Engineer: The target is an acylphosphatase from Alphaproteobacteria, and the binder is a nanobody.

Target sequence: MEKELSCSYLVRIEGRVQGVWYRRWTEQQAKKRDLSGWVKNLPDGAVEALVSGPESGVRQMLQDFQNGPSAAEVLSVEARECDPPAKTGFHLIKST

Starting nanobody: DVQLVESGGGLVQPGGSLRLSCAASESISRFFLMAWYRQGPGEQRELVAVIWRDGITTYADSVKGRFTISRDNAKNMVYLLMSNLRPEDTAVYYCNRGFAGPWGQGTQVTVSS

Folding the sequences together gives this model.
């Protein structure tokens, strides 16, 4: 039986990425692709996300993070493989 | 820990070609992606090319049509074929299994007449 490949990535996005709808945009893109995970603002001004699911969807998400929503100015995207999220679905995490 | 060793850099004239090699200490067939980055003098490291596990390739706009990323899973090698090189391609080139460290020593490419 051929196994469908899934992957999970923890992503850190730096630049002018807070206050530009990055988290809502991430949620919208992830839900379109049936990806699980979450996104949140970090205290240092970065955005952090976990994206998990079929490899084609995760690849598209990682490519999309390089640009972000139109108002964002992305300076770097760092991503590393991680364990799958504990919850199913995609969650927008409040900063506080 | 995966160790990655870059090689194949050197001095080349504008318009020339080079092929960079990246030797991995573990099987690369299990990695979701392999990528080449470069860092010019005084600049941040920037993404140049990605090869994904399914064989799709992605390139920075500045190198599209001139650079080709490829891999040989049997040899645990990733390559960057660079053609029509320009002085602005001068940089230290790094390979990586993701968008983050650890980083190797890299291989220097210098394009100068």
């Amino acid at each position: 039986m051929e196994k469908e490949l899934s992957c999970s990535y923890l992503v850190r996005i730096e630049g002018r990425v807070q206050g530009v709808w990055y988290r809502r945009w991430t949620e919208q893109q992830a839900k379109k692709r049936d990806l699980s995970g979450w996104v949140k603002n970090l205290p240092d001004g970065a955005v952090e996300a976990l994206v998990s699911g079929p490899e084609s969807g995760v690849r598209q998400m990682l490519q999309d993070f390089q640009n972000g929503p139109s108002a964002a100015e992305v300076l770097s995207v760092e991503a590393r493989e991680c364990d799958p999220p504990a919850k199913t679905g995609f969650h927008l995490i409040k900063s506080t | 820990d995966v160790q990655l060793v870059e090689s194949g850099g050197g001095l080349v004239q504008p318009g020339g070609s080079l092929r960079l090699s990246c030797a991995a200490s573990e099987s690369i067939s299990r990695f979701f992606l392999m990528a080449w980055y470069r860092q010019g003098p005084g600049e941040q490291r920037e993404l140049v090319a990605v090869i994904w596990r399914d064989g799709i390739t992605t390139y920075a706009d500045s190198v599209k049509g001139r650079f080709t990323i490829s891999r040989d899973n049997a040899k645990n090698m990733v390559y960057l074929l660079m053609s029509n090189l320009r002085p602005e391609d001068t940089a230290v080139y790094y390979c990586n299994r993701g968008f983050a460290g650890p980083w190797g020593q890299g291989t220097q490419v210098t394009v100068s007449s």

Where is the site?

Analyst: It spans the target's helical stretch from E55 to Q66, strand residues C7, Y9 and V77 to E81, and loop residue L5. Numbering is sequential along each chain, with no antibody scheme. All structures and binding changes here are computed, and none is confirmed by measurement.

Engineer: The binder's A100, in CDR3, grazes target E78 and A79. Is there a binding penalty from A100G?

Analyst: None; the prediction is a bonus, so this becomes the parent, the design to beat. G100 only brushes E78. The contacts don't explain the gain, though glycine may let the loop settle more easily.

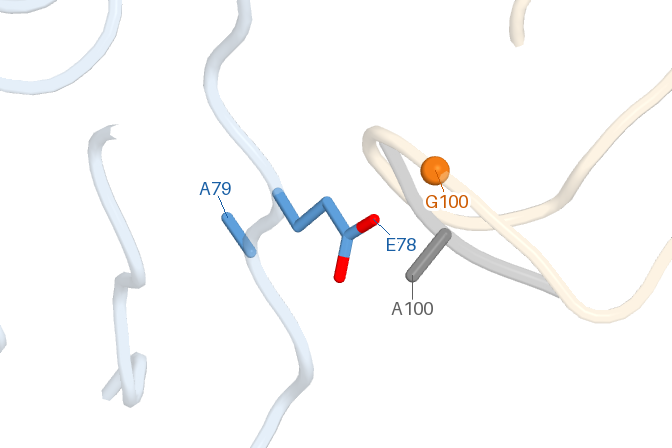
A100G beside target E78 and A79, with the old side chain gray, the new one orange and target residues blue. Only one of the repeated predictions is pictured each time, with dashes for its possible hydrogen bonds; the discussion ignores those that don't recur across predictions.

Engineer: I56 in CDR2 brushes target R59. F99 in CDR3 rests on target L62, E78 and A79, with a backbone hydrogen bond to A79. Does I56R+F99W at least match the parent?

Analyst: No, it is predicted to fall far short, with no reliable pose. Arginine could repel R59 and tryptophan could be too bulky, but this trial can't separate them.

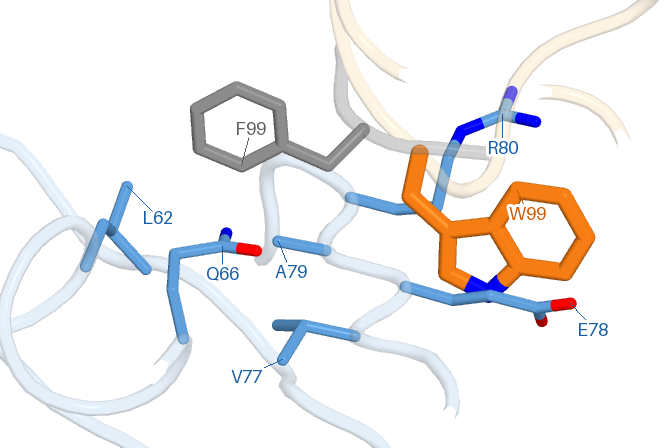
F99W laid onto the parent's pose, near target L62, E78 and A79.

Engineer: W52 in CDR2 lies against target R59, L62 and Q63, while P102 in CDR3 has no lasting contact. How would binding shift with W52K+P102E?

Analyst: It would probably weaken sharply, and the docking becomes uncertain. Lysine gives up a broad ring and brings positive charge near R59, though P102E may share the blame.

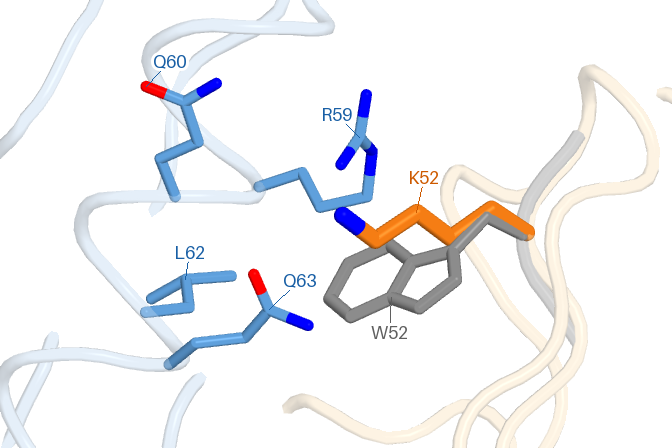
W52K laid onto the parent's pose, near target R59, L62 and Q63.

Engineer: Does changing only that proline, with P102F, carry a penalty?

Analyst: Yes, a predicted penalty, and no clear binding mode emerges. With no steady contact to lose, I infer that proline's rigidity helps shape CDR3.

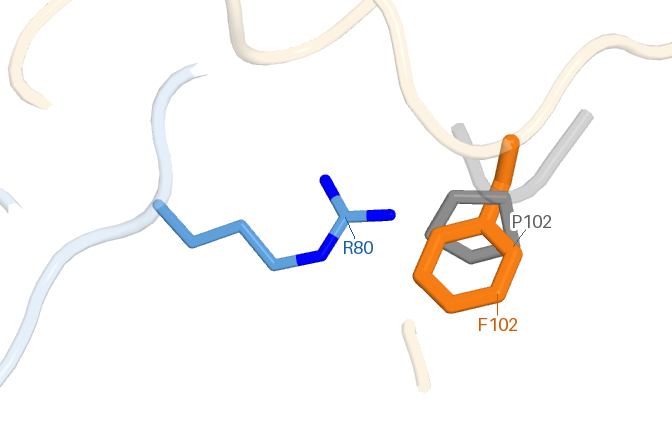
P102F near target R80.

Engineer: R97 in CDR3 forms a salt bridge with target E81. Is R97Y at least as good as the parent?

Analyst: No, it ranks far below in the predictions and has no dependable placement. Neutral tyrosine cannot replace the charge pairing, which likely anchors the loop.

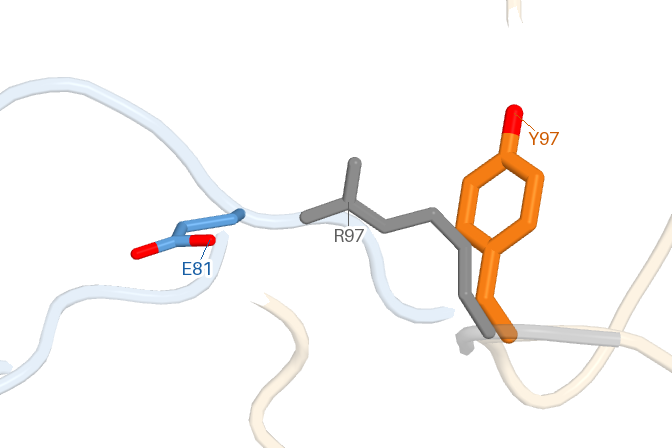
R97Y near target E81.

Engineer: R53 in CDR2 makes another salt bridge, with target E55. What would R53N do to binding?

Analyst: It would likely weaken greatly, leaving the pose in doubt. Asparagine is uncharged and probably too short to engage E55 as arginine does.

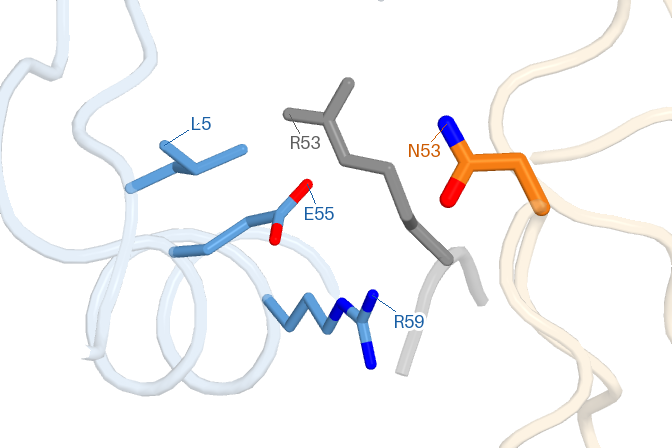
R53N near target L5, E55 and R59.

Engineer: G98 in CDR3 skims target A79, next to F99 on the L62, E78 and A79 patch. Any cost to G98V+F99I?

Analyst: Yes, binding is predicted to drop, and the model can't place the binder with confidence. Both residues branch close to the backbone and might disturb its bond to A79, but either could be responsible.

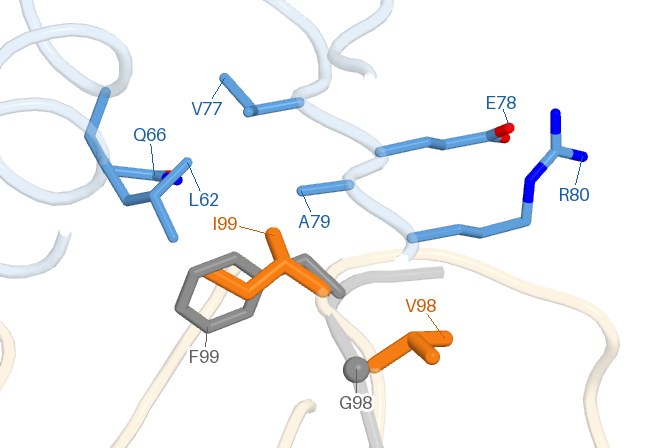
G98V+F99I near target L62, E78, A79 and R80.

Engineer: G101 in CDR3 holds no steady contact with the target. Does G101E keep up with the parent?

Analyst: No, it is expected to fall short, and its pose is unresolved. Contacts offer no explanation; the loop may need a backbone shape that glycine adopts readily.

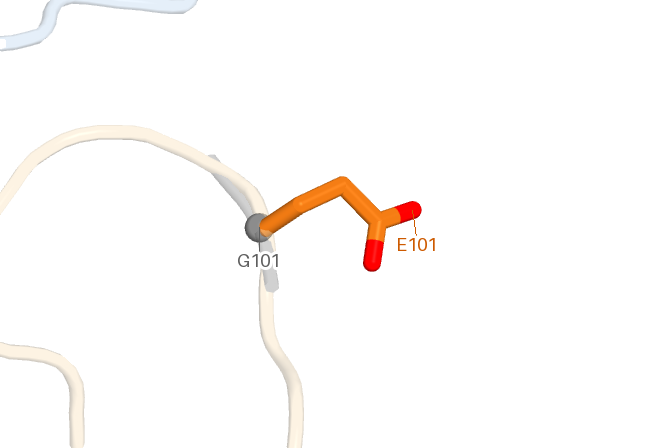
G101E, with no target residue close enough to draw.

Engineer: F32 in CDR1 nestles against target C7, Y9, E55, V58 and R59, and G100 just reaches target E78. Which way would F32W+G100S move binding?

Analyst: Probably far downward, with no trustworthy pose. Tryptophan may overfill the space between helix and strand, or serine may undo glycine's benefit.

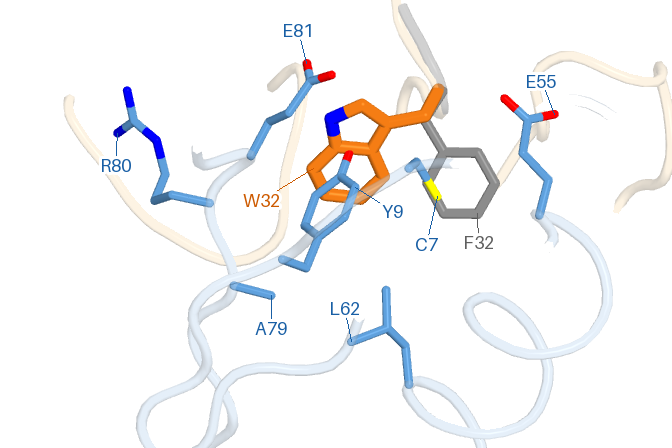
F32W laid onto the parent's pose, near target C7, Y9, E55 and L62.

Engineer: Back to F99, on target L62, E78 and A79. Does F99L bring a penalty?

Analyst: None; it brings a predicted gain and joins A100G in the parent. L99 keeps those contacts and the backbone bond to A79, while the binder's T58 gains a hydrogen bond to target Q63. The smaller hydrophobic side chain may let the whole binder seat better.

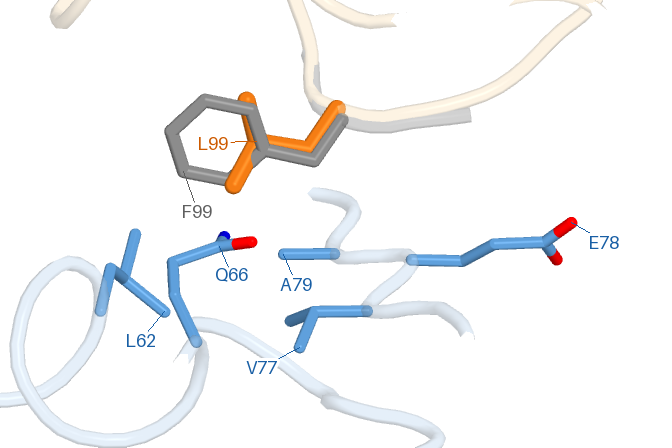
F99L near target L62, E78 and A79.

Engineer: F32 still covers target C7, Y9, E55, V58 and R59. Does F32I meet the new bar?

Analyst: No, it is predicted to miss by a wide margin, without a settled pose. Isoleucine is hydrophobic too, so the site likely needs the reach and flat shape of the phenyl ring.

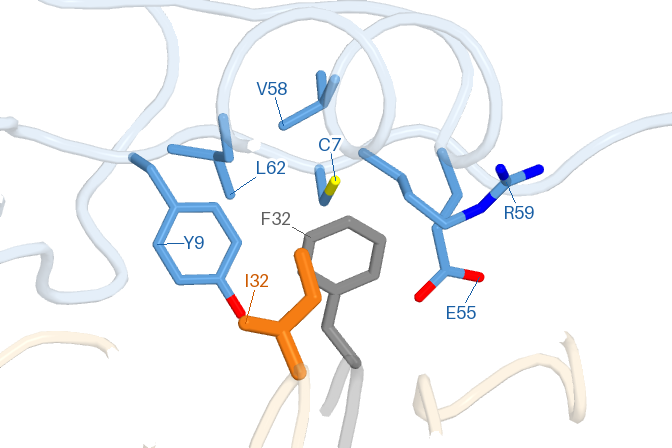
F32I near target C7, Y9, E55, V58 and R59.

Engineer: L99 sits on target L62, E78 and A79. How would binding respond to L99W?

Analyst: It would likely weaken a great deal, and no convincing complex forms in the model. Tryptophan is now the only mutation, supporting the idea that this patch has limited room.

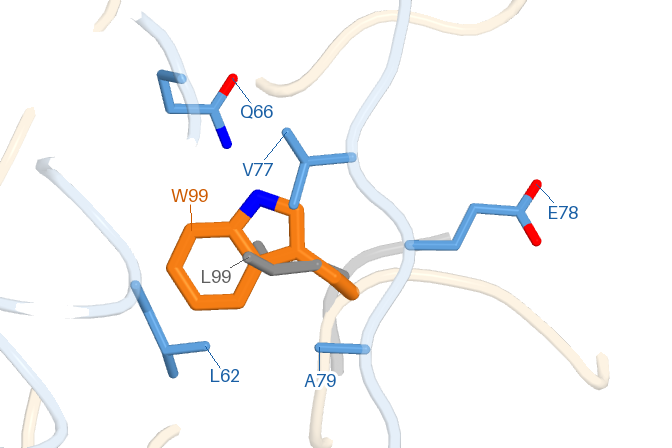
L99W near target L62, Q66, E78 and A79.

Engineer: T58 in CDR2 hydrogen-bonds to target Q63, and G98 only grazes target A79. Any penalty from T58N+G98Q?

Analyst: None; the predicted bonus is large, and both enter the parent. N58 keeps the bond to Q63 and also presses against it. Q98 lies along target R80 and hydrogen-bonds to the backbone of target E81. Both amides seem suited to these polar surroundings, but neither can take the credit alone.

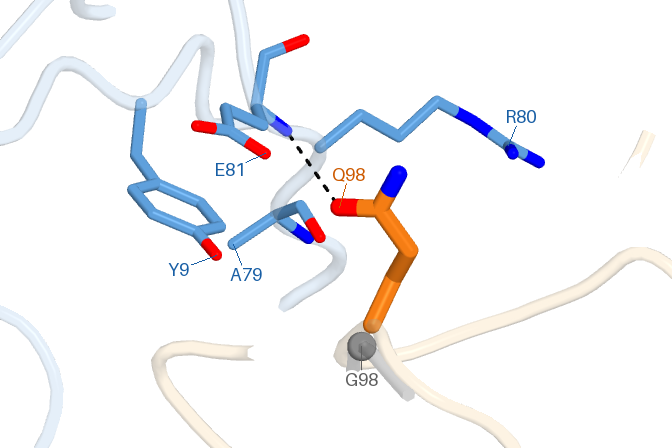
G98Q near target Y9, A79, R80 and E81.

Engineer: I56 now rests on target R59, which F32 also touches along with C7, Y9, E55 and V58. Does F32D+I56L hold the parent's level?

Analyst: No, its predicted binding is far poorer and its placement unclear. Aspartate puts a negative charge on a largely nonpolar patch near E55. That looks more disruptive than I56L, though the two aren't separated.

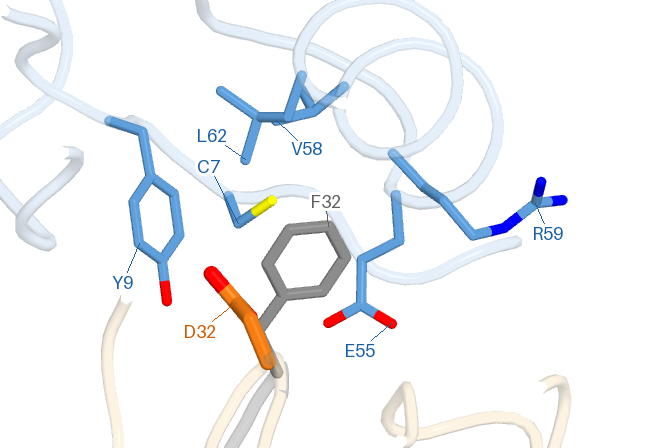
F32D laid onto the parent's pose, near target C7, Y9, E55 and V58.

Engineer: R97 pairs with target E81, and P102 now lightly touches target R80. How would binding change with R97K+P102K?

Analyst: It would probably fall steeply, with no secure pose. K97 keeps the charge but may miss arginine's reach and geometry. K102 also removes the proline and could repel R80, so the cause is open.

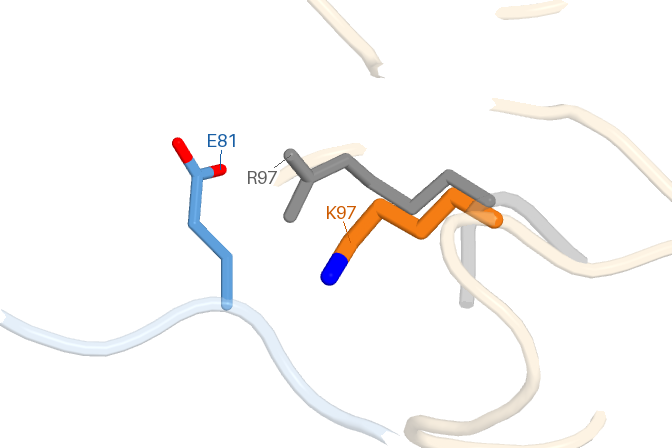
R97K laid onto the parent's pose, near target E81.

Engineer: With F32 between the target's helix and strand, and P102 skimming target R80, is there a penalty from F32I+P102I?

Analyst: Yes, a heavy one in the predictions, and the pose is again uncertain. That fits the earlier result for F32I alone and says little about P102I.

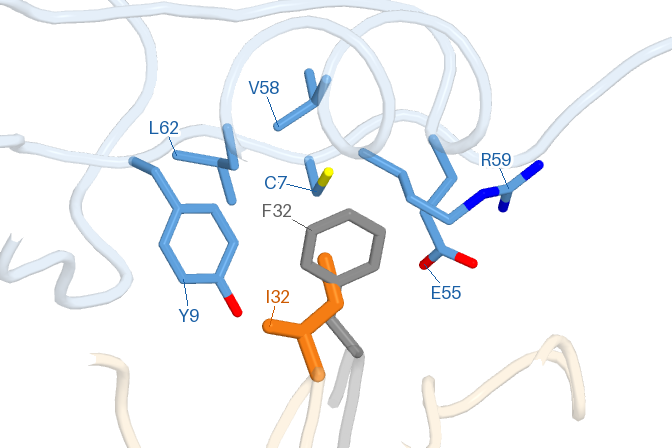
F32I beside target C7, Y9, E55, V58 and R59.

Engineer: Which design is best overall?

Analyst: The one carrying T58N+G98Q+F99L+A100G. It is predicted to bind far better than the start, and its modelled interface is confident.

Final nanobody: DVQLVESGGGLVQPGGSLRLSCAASESISRFFLMAWYRQGPGEQRELVAVIWRDGITNYADSVKGRFTISRDNAKNMVYLLMSNLRPEDTAVYYCNRQLGGPWGQGTQVTVSS

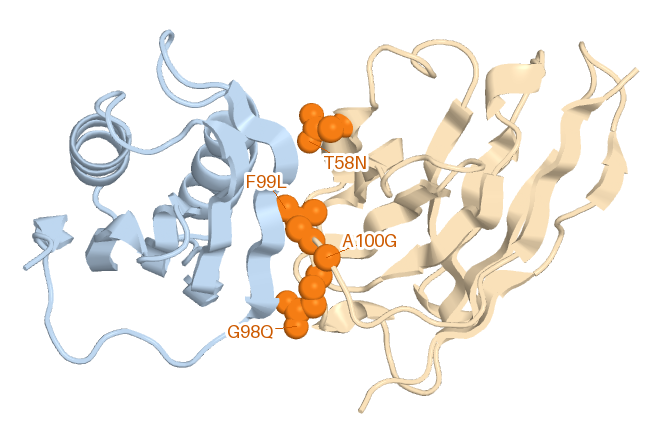
The final complex, with the target pale blue, the binder pale orange and side chains that differ from the start as orange spheres.

Engineer: So what does this target want from a binder?

Analyst: The predictions favor phenylalanine at binder position 32, bridging the target's C7 and Y9 to its helix. They favor arginines at 53 and 97, paired with target E55 and E81. The binder's W52, D54 and I56 surround target R59, with D54 forming a salt bridge, although none of those is tested singly.

Along the target's strand, the models prefer leucine at binder position 99, bonded backbone to backbone with A79, and glycine at 100. They also favor keeping the binder's P102 and G101, whose backbone bonds to target R80 in the final model. Amides at binder positions 58 and 98, reaching target Q63, R80 and E81, are favored as a pair.

The predictions argue against tryptophan at 99, neutral replacements for either arginine, swapping out F32, and disturbing G101 or P102, however little those two seem to touch.